Student: A glutamine on a loop sits within the site on our target, restriction endonuclease subunit S from Desulfovibrio. The target sequence is: MSFQTRSKVYEQGNAIKKTIYYGHYYITRNKYNELSAFSVKWGDIIISCAGTIGEIYKLPESCENGVINQALMRVRTYKNIDENFFEYYFTGVLKNNVIDQANGTAIRNIPPFKILKAMPIILPSLPEQQEIVRILDRIFAKEQQAREAAENVLQRIDQMKKAILARAFRGELD

The starting minibinder, 74 residues long, is: FGDFDPTNDEESRVFAWEVLAAARDDRVPEEEGDDVLRKLEAARRHATDEDVRESVEEAIAVLKFALDLRRARR

Here is the predicted structure of the unmutated complex.
């Protein structure tokens, strides 16, 4: 039994804590095959839809193959959308709208596919998406070096992230 | 889960969203599952607003999935 390819069931804790090591829920290979529509793999994105709603996590290469549970949404980005860009976009643009809608309706589980439908039809090109990710990654990586500079860098990063993402989704990239 | 008029789209929307939230939290009792699904299916058949139909269909899918996972755990 322990030597068979048992499959992990990912839970909202995996998205909230941003780790594959949370949780001990496993199912048989037969059950995994029955649930193949809910399967996940390396590079898939999971988003919490219960508890702390709107937490996002891209599954790393080391993840176990498995399925999501009913408290998660799986997002598999289309080939013209960089997965790291989507995480920044969701965090910087979409997450607050999802949380506000949940609070405003007293229903805390907004259907996650509506988030994707809200994305603009016109996206930056894939190279532009990758450049935005590189810039944001570099800015965040510098965060550790100075306390006073860290506040200024954090303010700049926040303004830059909001401006870049907002312009990108309005078709304004200069 | 209360009674509602499945021919009334607004009542169906509220019911679907309540079921969806409960199913995601794993709070739909197993013994109520079939009755709740029957009510959702009636709402799906009568829905005239596409957004309502989509919400009802999502509630059905998530509830079935939640119950199936709960049974697989035993």
């Amino acid at each position: 039994m322990s030597f068979q390819t048992r499959s992990k069931v990912y839970e909202q804790g995996n998205a909230i804590k941003k780790t594959i090591y949370y949780g001990h829920y496993y199912i048989t290979r037969n059950k995994y095959n029955e649930l193949s529509a809910f399967s996940v793999k390396w590079g898939d994105i999971i988003i919490s839809c219960a508890g702390t709603i709107g937490e996002i996590y891209k599954l790393p290469e080391s993840c176990e193959n498995g399925v999501i549970n009913q408290a998660l949404m799986r997002v598999r980005t289309y080939k013209n959308i960089d997965e790291n860009f989507f995480e920044y976009y969701f965090t910087g643009v979409l997450k607050n709208n999802v949380i506000d809608q949940a609070n405003g309706t007293a229903i805390r589980n907004i259907p996650p596919f509506k988030i994707l439908k809200a994305m603009p039809i016109i996206l930056p090109s894939l190279p532009e998406q990758q450049e935005i990710v590189r810039i944001l990654d570099r800015i965040f990586a510098k965060e550790q070096q100075a306390r006073e500079a860290a506040e200024n860098v954090l303010q700049r990063i926040d303004q830059m992230k909001k401006a870049i993402l907002a312009r990108a989704f309005r078709g304004e990239l200069d | 889960f209360g009674d509602f008029d499945p021919t009334n789209d607004e009542e169906s929307r509220v019911f679907a969203w309540e079921v969806l939230a409960a199913a995601r939290d794993d709070r739909v009792p197993e013994e109520e599952g079939d009755d709740v699904l029957r009510k959702l299916e009636a709402a799906r058949r009568h829905a005239t607003d596409e957004d309502v139909r989509e919400s009802v269909e999502e509630a059905i899918a998530v509830l079935k999935f939640a119950l199936d996972l709960r049974r697989a755990r035993r």

How do they meet?

Tutor: Every structure and binding outcome here is a computed prediction, and none comes from an assay. That glutamine is target Q70. On binder helix 3, F65 rests against it and against target L35, F38, I68 and N69, while E58 meets target P111. On helix 1, W17 touches target I107 and R24 touches target C49.

Student: With that as the template, how should a candidate with W17I and A66N rank?

Tutor: About level in predicted binding. Binder I17 nearly loses target I107, while N66 adds a hydrogen bond to target Q70. The pose shifts, and binder R24 and D26 also bond to that glutamine. Gains may offset losses, and the template stays.

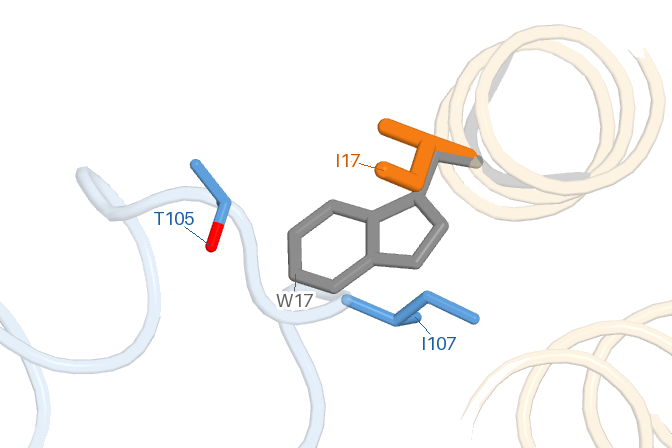
W17I near target T105 and I107, with the old binder laid onto the new pose, the old side chain gray, the new one orange and target residues blue. In every panel, a dashed line is a polar contact in that particular model; the text follows the consensus of the predictions, so the two can differ.

Student: Before I order V62N with R73F, does the pair hurt binding?

Tutor: Yes, predicted binding suffers. In the template's helix 3, V62 grazes target Q70 and R73 lies against target Y25. The candidate has no reliable placement, and neither substitution can be blamed alone.

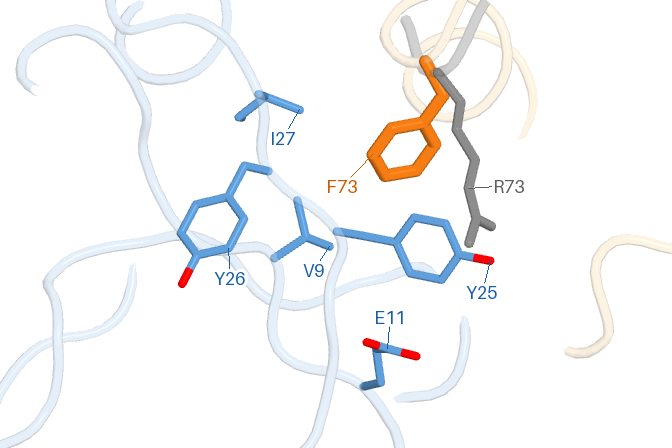
R73F with target V9, E11, Y25, Y26 and I27.

Student: What does E58Y do to affinity?

Tutor: It raises predicted affinity greatly. The glutamate touches only target P111, whereas tyrosine spreads across N109, I110, P111 and P112. Aromatic rings stack well on prolines, which probably helps. Binder A21 also gains contact with target R108, and binder R24 bonds to the target backbone at Q70 and R108. This becomes the template.

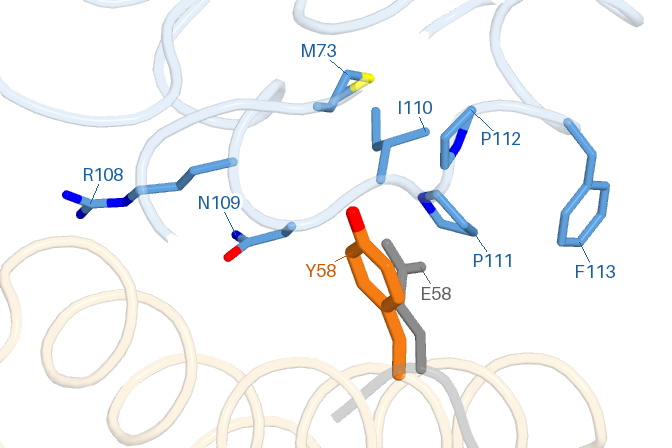
E58Y with target M73 and the stretch from R108 to F113.

Student: What happens to binding if we go with E30D?

Tutor: It is predicted to stay roughly unchanged. Neither acid makes lasting target contact from this spot on helix 2, so the length seems unimportant. The template keeps E30.

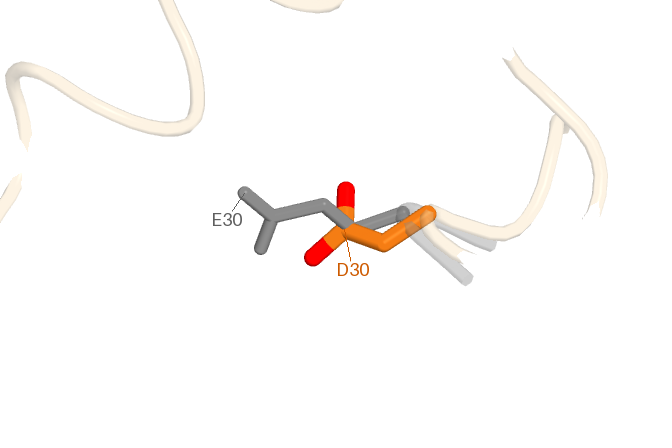
E30D, with no target residue near enough to draw.

Student: Do Y58L and R73Y together make the binder stickier?

Tutor: No, far less sticky in the prediction, with no dependable pose. The candidate gives up the ring on the target prolines and the arginine that hydrogen-bonds to target Y25. Losing the ring is a plausible cause, but the two effects aren't separated.

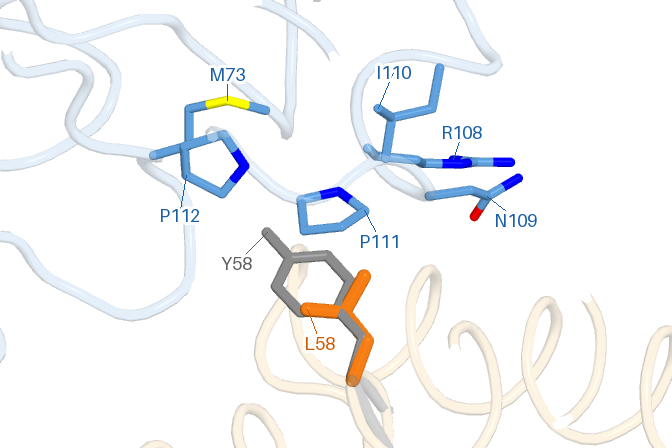
Y58L laid onto the earlier design's pose, with target M73 and R108 through P112.

Student: Is it true that D25W would leave binding unaffected?

Tutor: No, predicted binding drops sharply. Binder D25, on helix 1, only brushes target A50, and the candidate cannot be placed with confidence. Tryptophan may be too bulky there, though that faint contact doesn't settle it.

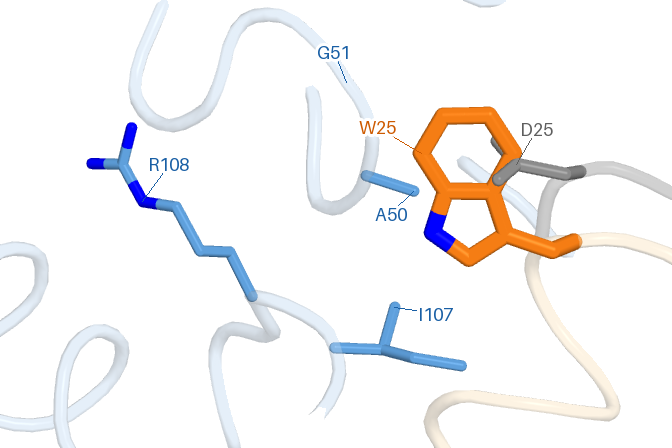
D25W with target A50, G51, I107 and R108.

Student: Where should A72L rank against the template?

Tutor: Far below it in predicted binding. Alanine and leucine both touch target K31 from the end of helix 3, so the contacts don't explain the loss.

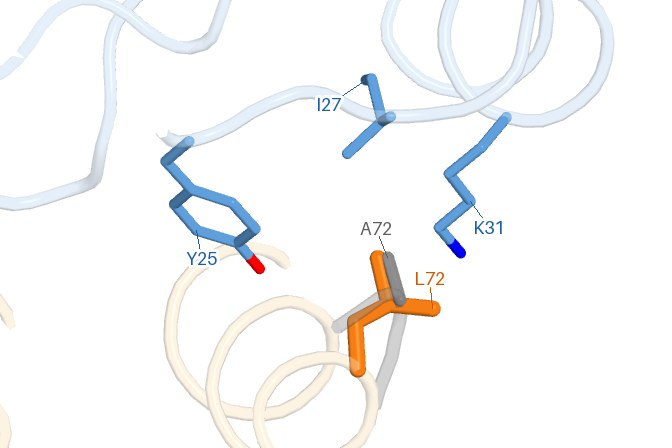
A72L with target Y25, I27 and K31.

Student: Before E54R goes on the order sheet, does it hurt binding?

Tutor: Yes, modelled binding suffers badly. Binder E54, on helix 3, leans on target F113 and forms a salt bridge with K114. Arginine yields no trustworthy pose, probably because the attraction to that lysine is gone and like charges would meet.

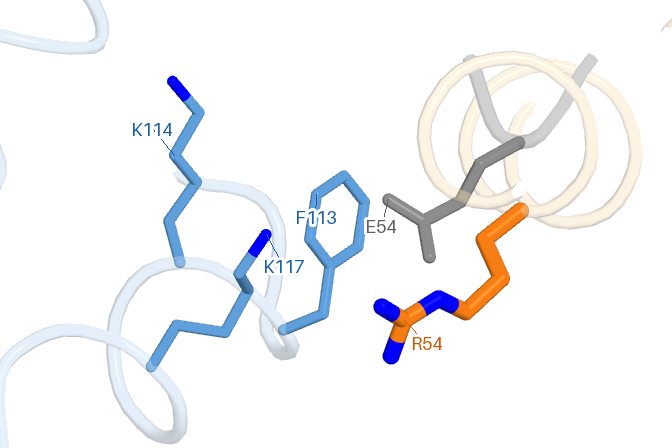
E54R with target F113, K114 and K117.

Student: How does Y58F affect affinity?

Tutor: It reduces predicted affinity steeply. Phenylalanine keeps target P111 and P112 but loses N109 and I110. Binder A21 leaves target R108, and binder R24 trades its bonds to the target backbone at Q70 and R108 for other contacts. Only a hydroxyl is removed, so that group may help seat both helices.

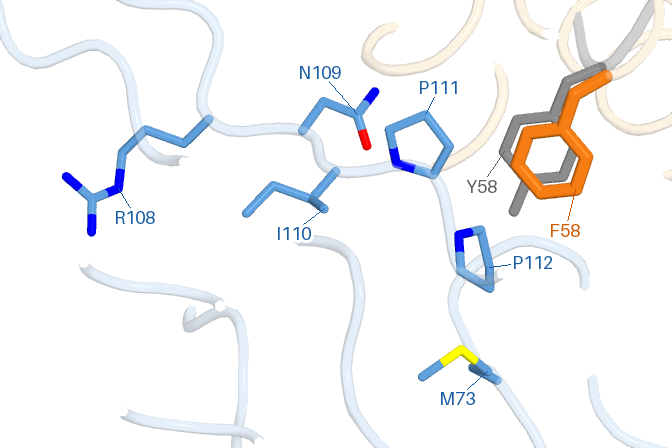
Y58F with target M73 and R108 through P112.

Student: What happens if we go with V14R and L20M?

Tutor: Predicted binding improves, and both helix 1 substitutions join the template. Position 14 has no lasting target contact either way, and methionine touches target N109 as leucine does. The contacts reveal neither the reason nor which change deserves credit.

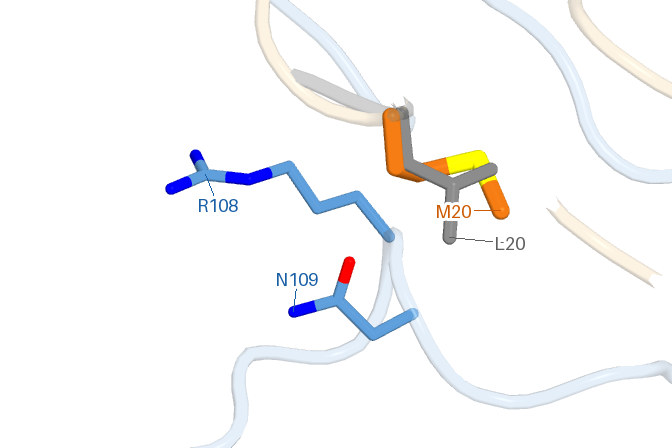
L20M with target R108 and N109.

Student: Does E54A make the binder stickier?

Tutor: No, it is expected to be far less sticky. Alanine removes the side chain that meets target F113 and pairs with K114, and no reliable pose remains. Since a neutral residue fares badly as well as a positive one, the glutamate's own interactions appear to matter.

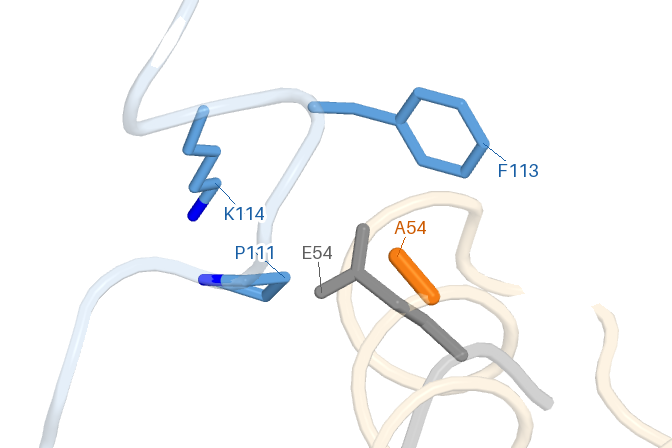
E54A with target P111, F113 and K114.

Student: Is it true that F65Q would leave binding unaffected?

Tutor: Yes, essentially unaffected in the prediction. Glutamine gives up the ring's packing against target L35 and I68 but hydrogen-bonds to the target backbone at I68 and N69, which may compensate. Binder L69 picks up target L35 while losing its packing against Y25. The template keeps F65.

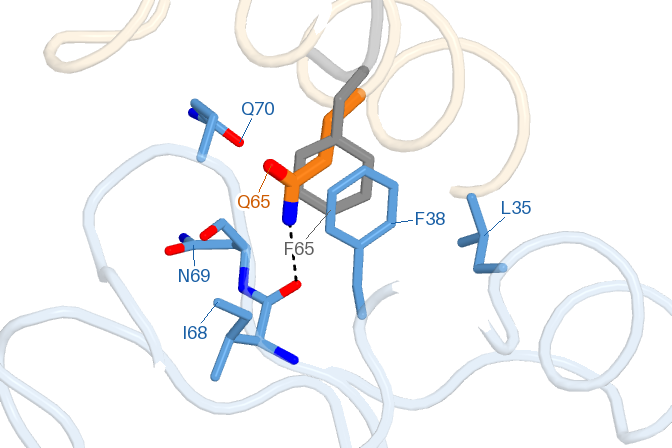
F65Q with target L35, F38, I68, N69 and Q70.

Student: How should the D51P candidate rank?

Tutor: Far below the template in computed binding. Binder D51 also forms a salt bridge with target K114, whereas proline makes no lasting contact. The lost charge is a likely cause, though proline could also disturb helix 3.

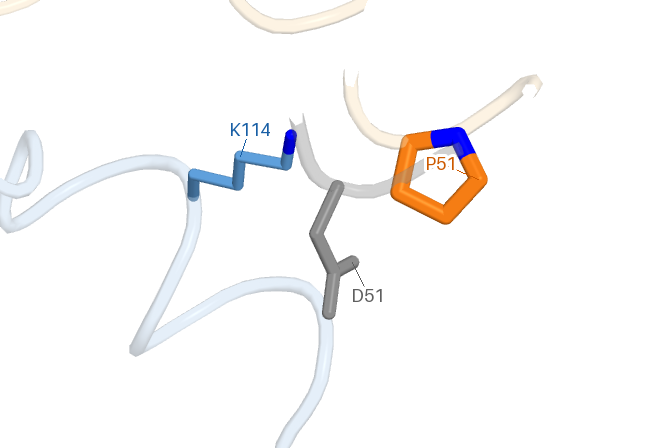
D51P with target K114.

Student: Before I order R24D, does it hurt binding?

Tutor: Yes, predicted binding suffers severely. Binder R24 rests against target C49 and R108 and hydrogen-bonds to the target backbone at Q70, L72 and R108. Aspartate gives no convincing pose, presumably because its short, negative side chain cannot donate those bonds.

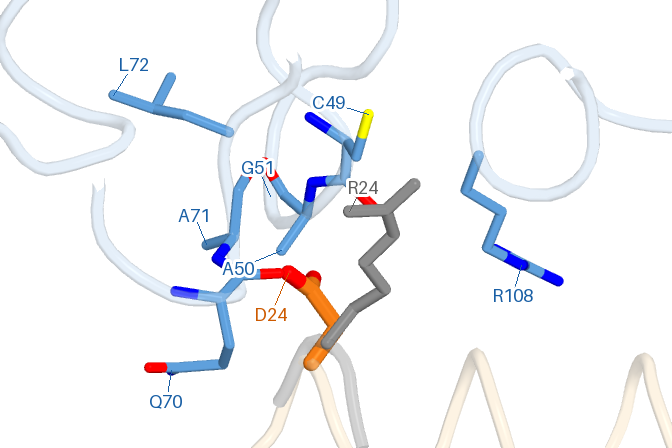
R24D laid onto the earlier design's pose, with target residues including C49, Q70, L72 and R108.

Student: What does A23D do to affinity?

Tutor: It greatly reduces predicted affinity. Binder A23, on helix 1, just grazes target Q70, and the candidate's placement is uncertain. A charge may be costly so near the interface, but the contacts offer little evidence.

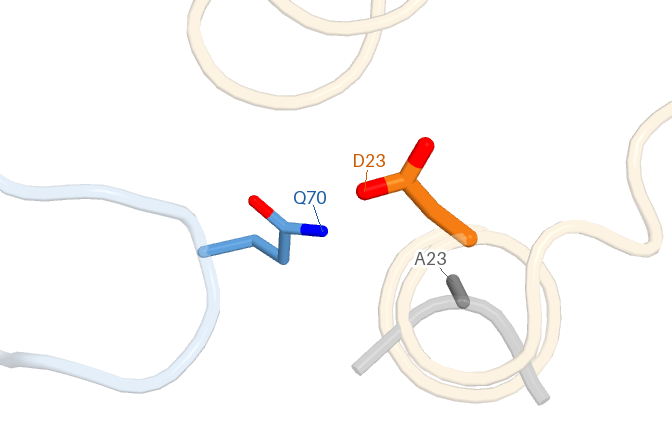
A23D with target Q70.

Student: What happens to binding with F65L?

Tutor: It is predicted to improve, and this becomes the template. Leucine keeps target L35, F38, N69 and Q70 while releasing I68. Binder V62 gains packing against target Q70, binder L69 against target L35, and the backbone of binder R73 bonds to target Y25, although binder R24 loses a bond from its own backbone. The smaller hydrophobe may let helix 3 settle more snugly.

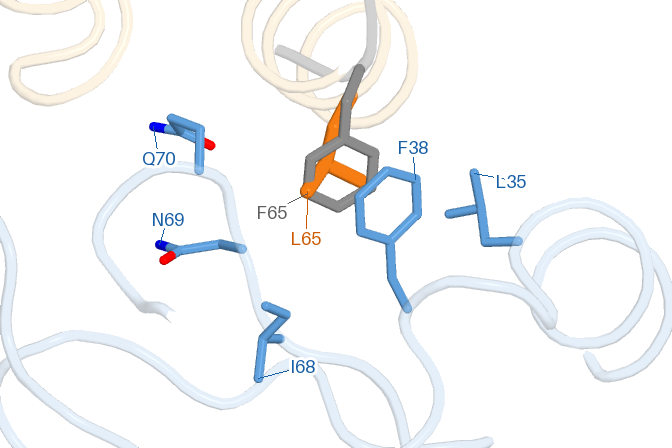
F65L with target L35, F38, I68, N69 and Q70.

Student: Do R24H and L65N make the binder stickier?

Tutor: No, far less sticky as modelled. Histidine keeps target C49 and the bond to Q70's backbone, but loses those to L72 and R108. Asparagine bonds to the backbone of target I68 yet packs only against F38. Despite new contacts elsewhere, binder E54 loses its salt bridge and Y58 loses part of its packing. Either substitution, or both, could be responsible.

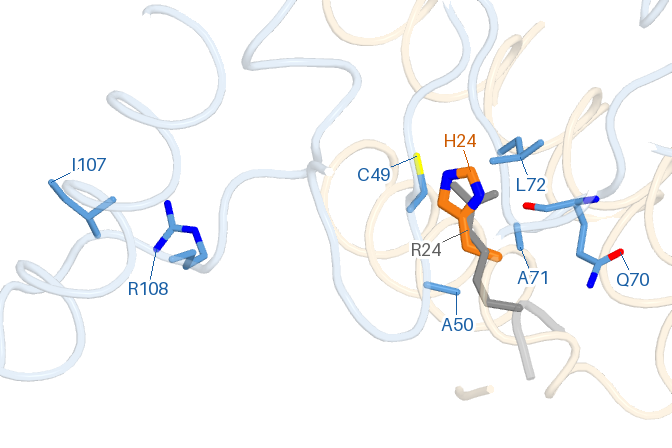
R24H with target residues including C49, Q70, L72 and R108.

Student: Which design comes out best overall?

Tutor: The one carrying V14R, L20M, E58Y and F65L, with a confidently modelled interface and far better predicted binding than the start: FGDFDPTNDEESRRFAWEVMAAARDDRVPEEEGDDVLRKLEAARRHATDEDVRESVEYAIAVLKLALDLRRARR

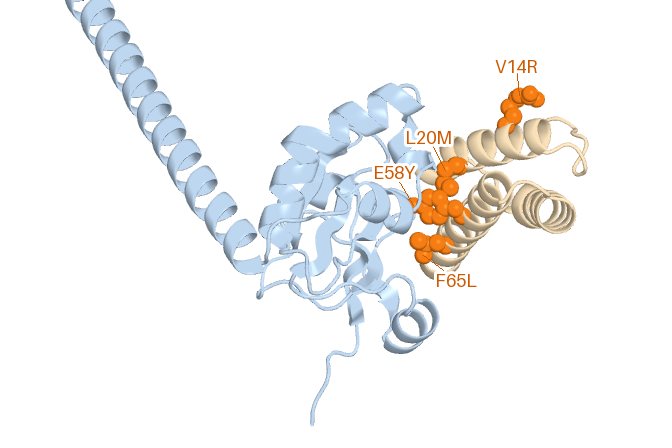
The whole final complex, with the target pale blue, the binder pale orange and side chains that differ from the start as orange spheres.

Student: So what does this target want from a binder?

Tutor: The predictions favor tyrosine at binder position 58, hydroxyl included, lying across target N109 through P112. They favor arginine at 24, long enough to donate hydrogen bonds to the target backbone, and acids at 51 and 54 facing target K114. At binder position 65, leucine suits the patch around target L35 and F38 better than phenylalanine, while glutamine roughly matches the ring. Binder R14 and M20 are supported only as a pair.

The predictions argue against removing either acid or replacing binder Y58 or R24. They also disfavor aspartate at binder position 23, tryptophan at 25 and leucine at 72, so a light contact need not mean there is room for a larger side chain.